User: The target is Selenoprotein F from Neoptera.

Target sequence: MVKRYAQARLEVCTCKFGVYPQIQAFVKSDRPSKFPNLQIKYVRGLDPIIKLMDKDGNIQDVLAIEKWDTDTVEEFLKTHLISPDEEKEDYLRTNEI

Starting nanobody, numbered sequentially along the chain: QVQLVESGGALVQPGGSLRLSCAASGFLDDESQARWYRQAPGKEREWVAGMQLMFGIKSYEDSVKGRFTISRDDARNTVYLQMNSLKPEDTAVYYCNVNNEGPYWGQGTQVTVSS

Structure prediction before any mutation:
């Protein structure tokens, strides 16, 4: 149904928080702490993106998120990241194709 | 890359205090995100507290706000969870999680609050 990923990395420049206040609000809130497989990486000059990765760290998709609001970012991660308690489910999904 | 070892779990009376430590074998740079989770028997692992090291932003689950404090050693290799006013409901295995180019977990430390 919905493809899910083992890891995500949100990449953003702190220099651009003023241009992307909804992304700043997500990053500087308690929301990221709830996703143990989410990394926030600060990359100079970069517009906000999410990299979606498998369990080995291989990039599966890259999404431009600069137009997303704070709630959309959180809901996307809830829907598309595998939780730690779903490790067995991750194996089954990885082998489906 | 990063190995995490939790310590400080013990048996304590209600109202007591404990300080948990999470020692990291590798350097924790300012882009690291540190978290504490806990898991009671038969329950799912739940988030307790988190800290973004770059901005010093700390966050807590509602049931522990005002009682627990996440912090970091000046040497940047150890993350702490100070637990005050402990309740029987806080009984769980406590896990440290650090995300630095991927998530790392410790093996857990047992906290038991006897009523």
């Amino acid at each position: 149904m919905v493809k899910r990923y083992a890891q995500a990395r949100l990449e953003v420049c702190t220099c651009k928080f003023g241009v992307y206040p909804q992304i700043q609000a997500f990053v500087k809130s308690d929301r990221p702490s709830k996703f143990p497989n989410l990394q926030i990486k600060y990359v100079r000059g970069l517009d906000p993106i999410i990299k979606l990765m498998d369990k080995d760290g291989n990039i599966q998709d890259v999404l431009a998120i600069e137009k997303w609001d704070t709630d959309t970012v959180e809901e996307f991660l809830k829907t598309h990241l595998i939780s730690p308690d779903e490790e067995k489910e991750d194996y089954l999904r990885t082998n489906e194709i | 890359q990063v190995q995490l070892v939790e310590s400080g779990g013990a048996l304590v009376q209600p109202g007591g205090s404990l300080r948990l430590s999470c020692a990291a074998s590798g350097f924790l740079d300012d882009e690291s995100q540190a978290r504490w989770y806990r898991q009671a028997p038969g329950k799912e692992r739940e988030w307790v507290a988190g800290m973004q090291l770059m901005f010093g932003i700390k966050s807590y689950e509602d049931s522990v706000k005002g009682r627990f404090t996440i912090s970091r050693d000046d040497a940047r290799n150890t993350v702490y969870l100070q637990m005050n006013s402990l309740k029987p409901e806080d009984t769980a295995v406590y896990y440290c999680n650090v995300n630095n180019e991927g998530p790392y977990w410790g093996q857990g430390t047992q906290v038991t609050v006897s009523s």

Model: All structures and binding outcomes here are computed from models of the complex, and none is measured.

User: What does P103S do in the nanobody's CDR3?

Model: Predicted affinity stays about level, so the starting design remains the parent. Pro103 rests against the target's Gln7 and Asn37, whereas serine hydrogen-bonds to the backbone of target Pro36. Elsewhere, the binder's Ser59 loses its hydrogen bond to target Ser33, and these changes may simply cancel.

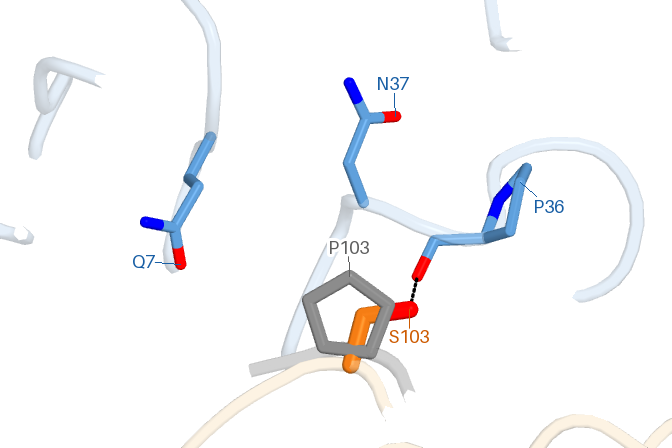
P103S near target Gln7, Pro36 and Asn37, with the old side chain in gray, the new one in orange and target residues in blue. Throughout, dashed lines are the polar contacts of just the one model drawn; the description keeps to bonds found in a majority of the models.

User: And N100H, in the same loop?

Model: There is no clear predicted gain or loss, and the parent stands. Asn100 has no consistent contact with the target, and histidine only grazes its Gln39, probably too lightly to matter. The binder's Arg45 also comes near target Lys88, pairing two positive charges.

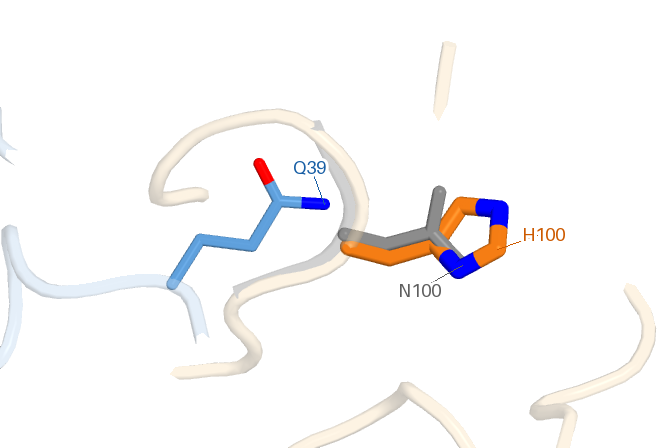
N100H beside the target's Gln39.

User: How does P103L compare?

Model: It performs much like the parent in silico and is not kept. Leucine retains proline's contact with target Asn37 but gives up Gln7, while the binder's Gln33 picks up a contact with target Gln39. A larger hydrophobic side chain seems to offer little beside these polar residues.

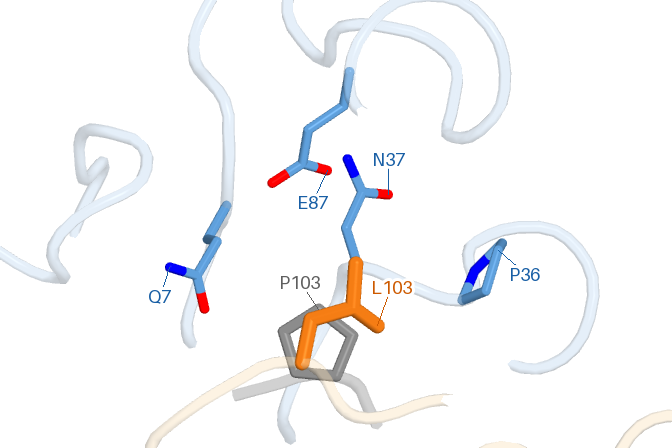
P103L with target Gln7, Pro36, Asn37 and Glu87.

User: What about F55L, in CDR2?

Model: This mutation is predicted to stabilize the complex, and the variant becomes the parent. Phe55 lies against the target's Phe17, Lys28 and Tyr42. Leucine keeps Tyr42 and exchanges the other two for Thr14.

Other binder residues gain contacts too: Gln33 meets target Gln39, Trp47 meets Asp30, and Tyr37 hydrogen-bonds to the backbone of Ser33. The smaller, still hydrophobic side chain may let the whole binding face settle more comfortably.

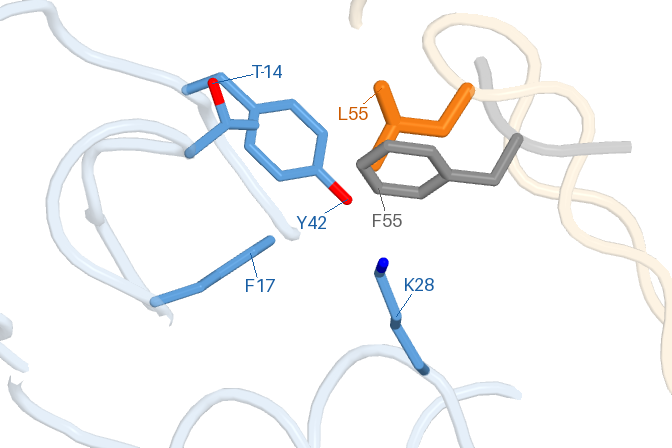
F55L among target Thr14, Phe17, Lys28 and Tyr42.

User: How does R35Q fare in CDR1?

Model: Predicted affinity falls sharply, so Arg35 stays. The arginine hydrogen-bonds to the backbone of target Pro32, Ser33, Phe35 and Leu38, and sits against Ser33 and Pro36, where a helix gives way to a loop. With glutamine, no reliable binding arrangement emerges. Being shorter and neutral, with fewer hydrogen-bond donors, it probably cannot serve all those backbone oxygens.

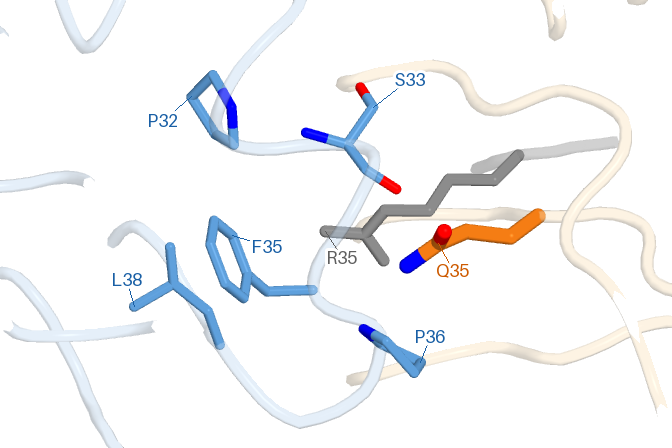
R35Q with target Pro32, Ser33, Phe35, Pro36 and Leu38.

User: What happens with L55Y?

Model: The variant underperforms by a wide margin in silico and is dropped. Leu55 nestles against target Thr14 and Tyr42, but the tyrosine variant cannot be placed with confidence. Since phenylalanine is tolerated here, the ring alone is an unlikely explanation. The added hydroxyl may make the side chain too long, or be buried without a partner.

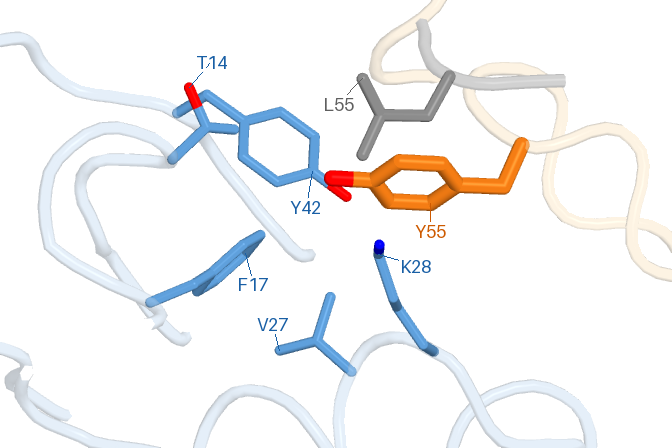
L55Y surrounded by target Thr14, Phe17, Val27, Lys28 and Tyr42.

User: Does E101D in CDR3 make a difference?

Model: Predicted affinity hardly moves, and the parent keeps Glu101. The glutamate only brushes target Gln7 and Gln39. Aspartate does the same and also skims Arg9, without forming a salt bridge. Shortening the side chain while keeping its charge apparently matters little when contact is this light.

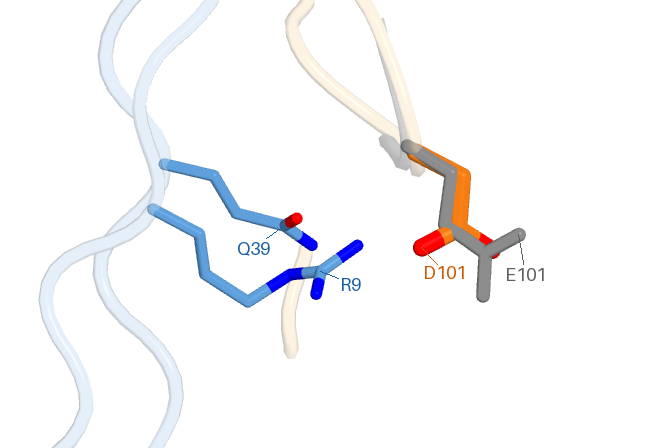
E101D near target Arg9 and Gln39.

User: What about E31W/I57E, in CDR1 and CDR2?

Model: Together they bring a large predicted loss, and neither is carried forward. In the parent, Glu31 leans on target Lys41 and Ile57 on target Lys28, whereas the variant has no trustworthy modeled complex. Tryptophan might crowd the strand carrying Lys41. Glutamate, despite its complementary charge, might replace isoleucine poorly against the hydrocarbon stem of Lys28. Either mutation, or both, could be responsible.

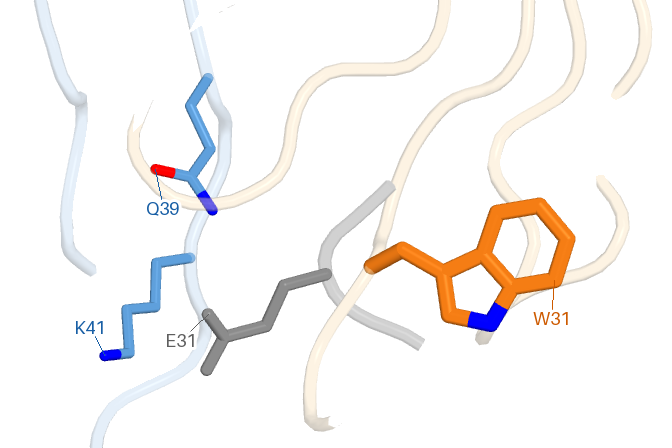
E31W beside target Gln39 and Lys41.

User: And G50E, in CDR2?

Model: It is predicted to destabilize the complex severely, so glycine stays. Gly50 makes only glancing contact with target Ser33, and with glutamate the binder's placement becomes uncertain. Glycine has no side chain, so its value may lie in leaving room for the target's helix. Glutamate would bring both bulk and charge into that space.

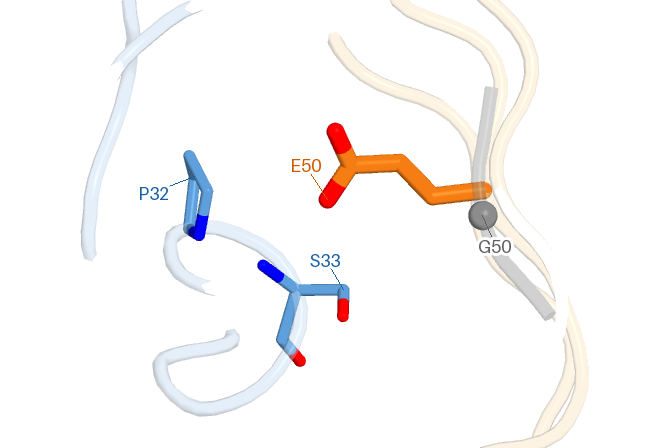
G50E next to target Pro32 and Ser33.

User: How does Q33L/G50Q turn out?

Model: Predicted affinity drops steeply, and the parent is unchanged. The binder's Gln33 lies along target Gln39 and Ile40 and hydrogen-bonds to the Ile40 backbone, a bond that a leucine side chain cannot make. Glutamine at 50 again adds bulk facing target Ser33, this time without charge. The variant yields no dependable arrangement to inspect, and the blame cannot be divided between the mutations.

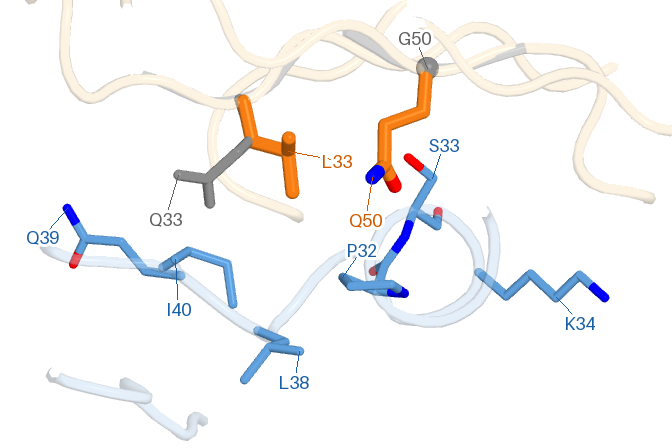
Q33L/G50Q laid onto the parent's pose, with target Pro32, Ser33, Lys34, Leu38, Gln39 and Ile40.

User: What does N100T do?

Model: It matches the parent in silico, near enough, and is set aside. Neither asparagine nor threonine engages the target consistently. Elsewhere, the binder's Trp105 gains contact with target Pro84, while Tyr37 loses its hydrogen bond to the backbone of target Ser33. Together with the histidine variant, this suggests that position 100 contributes little to the interface.

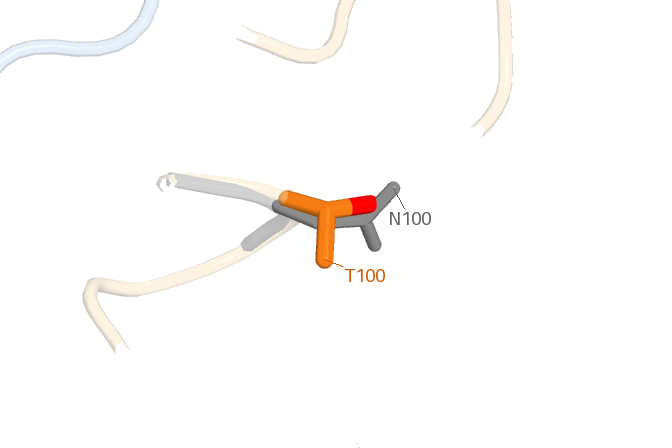
N100T, with no target residue close enough to be drawn.

User: What about N97R, at the base of CDR3?

Model: The result is a heavy predicted loss, so Asn97 is retained. It sits against target Pro36, which the binder's Arg35, Tyr37 and Trp105 also touch. The arginine variant has no convincing fit to the target. A long, charged side chain may overfill this cluster, especially with positive Arg35 already there.

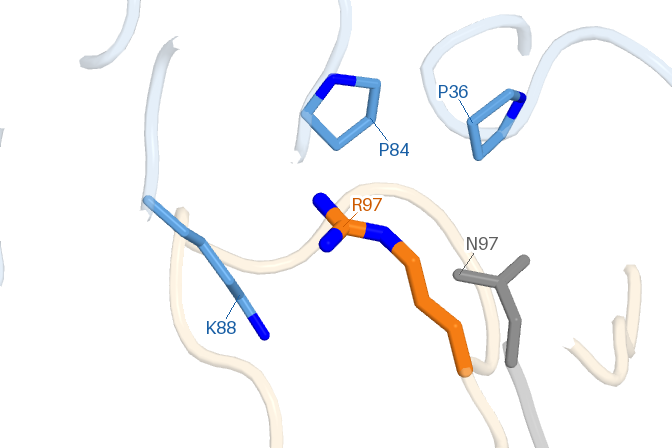
N97R with target Pro36, Pro84 and Lys88.

User: And R35I?

Model: This variant badly underperforms in silico and is discarded. Its position on the target is unresolved, and isoleucine has no side-chain donors to replace arginine's bonds to the backbone from target Pro32 to Leu38. With both a polar and a hydrophobic replacement faring poorly, arginine's reach and hydrogen bonding look like the important features.

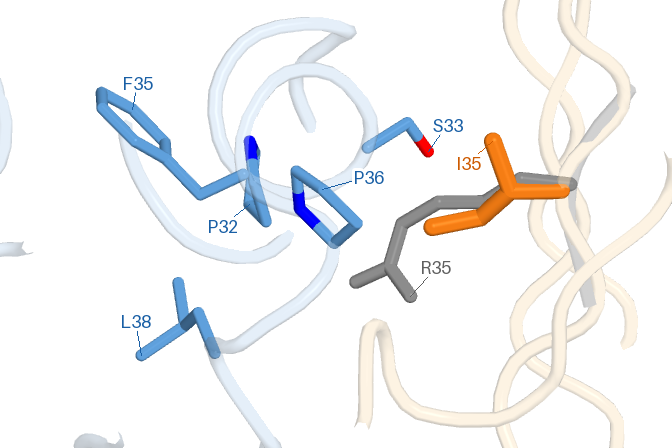
R35I laid onto the parent's pose, with target Pro32, Ser33, Phe35, Pro36 and Leu38.

User: What does P103S do on the parent carrying Leu55?

Model: Here predicted affinity rises, and this variant becomes the parent. Serine again trades proline's contacts with target Gln7 and Asn37 for a hydrogen bond to the Pro36 backbone, and now also bonds to Glu87. The binder's Trp105 hydrogen-bonds to Glu87 too, and its Arg45 and Tyr95 meet target Lys88, although Tyr37 loses its bond to the backbone of target Ser33.

The same mutation is neutral alongside Phe55, so its benefit appears to depend on context. Added contact with the target's C-terminal region may account for it, but how position 55 would influence that is unclear.

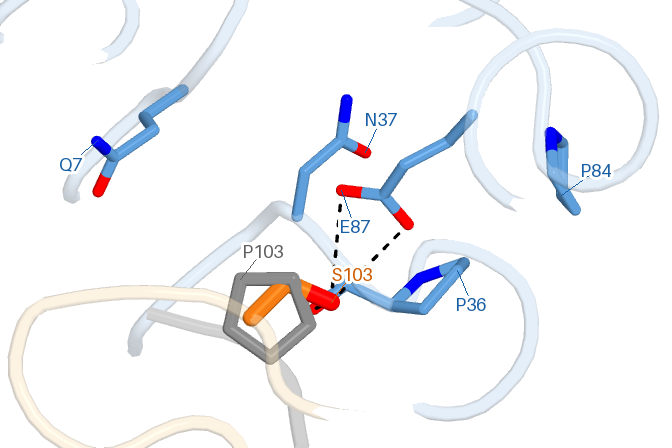
P103S with target Gln7, Pro36, Asn37, Pro84 and Glu87.

User: How does R35Q fare with Ser103 in place?

Model: It is again predicted to destabilize the complex greatly, and Arg35 stays. Arginine makes the same backbone bonds to target Pro32, Ser33, Phe35 and Leu38 in this parent, and glutamine once more leaves the complex without a credible model. The new contacts around Ser103 do not appear to compensate.

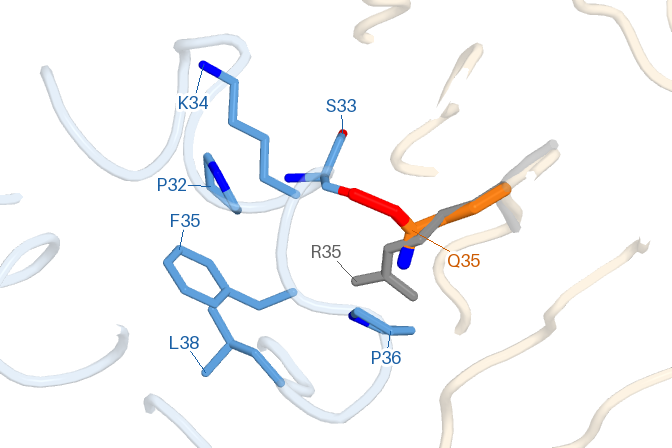
R35Q with target Pro32, Ser33, Lys34, Phe35, Pro36 and Leu38.

User: What about E31Q/M54F, in CDR1 and CDR2?

Model: The pair far outperforms the parent in silico, and both mutations are kept. Like glutamate, Gln31 rests on target Lys41, but it also hydrogen-bonds to the backbone of Tyr42 and, through its own backbone, to Gln39. An amide can donate hydrogen bonds where a carboxylate cannot, which may suit this strand. Phe54 keeps methionine's contact with target Tyr42, perhaps with a better fit between two rings.

The binder's Glu101 now forms a salt bridge with target Lys41, and Trp105 touches Pro84. The Ser103 bond to Glu87 disappears, as do the Arg45 and Tyr95 contacts with Lys88. Neither mutation appears alone, so the credit cannot be assigned to either one.

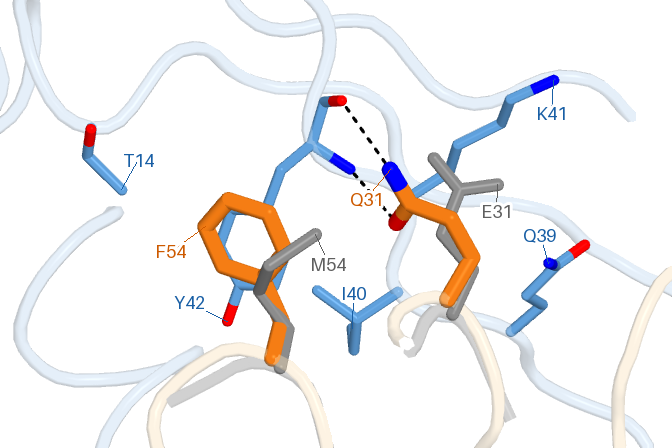
E31Q/M54F with target Thr14, Gln39, Ile40, Lys41 and Tyr42.

User: Which design is best overall?

Model: The E31Q/M54F/F55L/P103S variant, which shows a large predicted gain over the start and has a confidently modeled interface.

Its sequence: QVQLVESGGALVQPGGSLRLSCAASGFLDDQSQARWYRQAPGKEREWVAGMQLFLGIKSYEDSVKGRFTISRDDARNTVYLQMNSLKPEDTAVYYCNVNNEGSYWGQGTQVTVSS

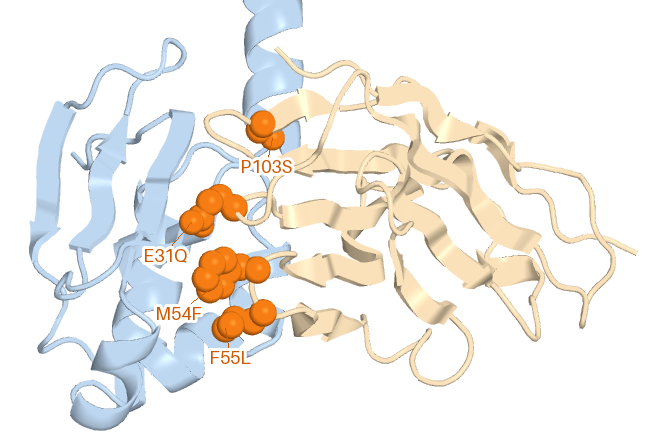
The whole final complex, with the target in pale blue, the binder in pale orange and the side chains that differ from the start as orange spheres.

User: What does this target want from a binder?

Model: The predictions favor hydrogen bonds to the target's backbone from Pro32 to Tyr42. The binder's Arg35 is central, supported by Gln31, Gln33, Asn99 and Ser103, and by framework Tyr37 and Trp47, which also cradle the Ser33 to Pro36 stretch.

Around target Tyr42, they favor hydrophobic side chains of suitable size: leucine at binder position 55, and phenylalanine at 54 as paired with Gln31. An acidic residue at 101 can pair with target Lys41. Position 100 tolerates the changes tried, and the contacts with target Glu87 and Lys88 come and go.

They argue against replacing Arg35, putting tyrosine at 55, or adding bulk and charge at Gly50 or Asn97, where space appears tight. E31W/I57E and Q33L/G50Q are also disfavored, though only as pairs.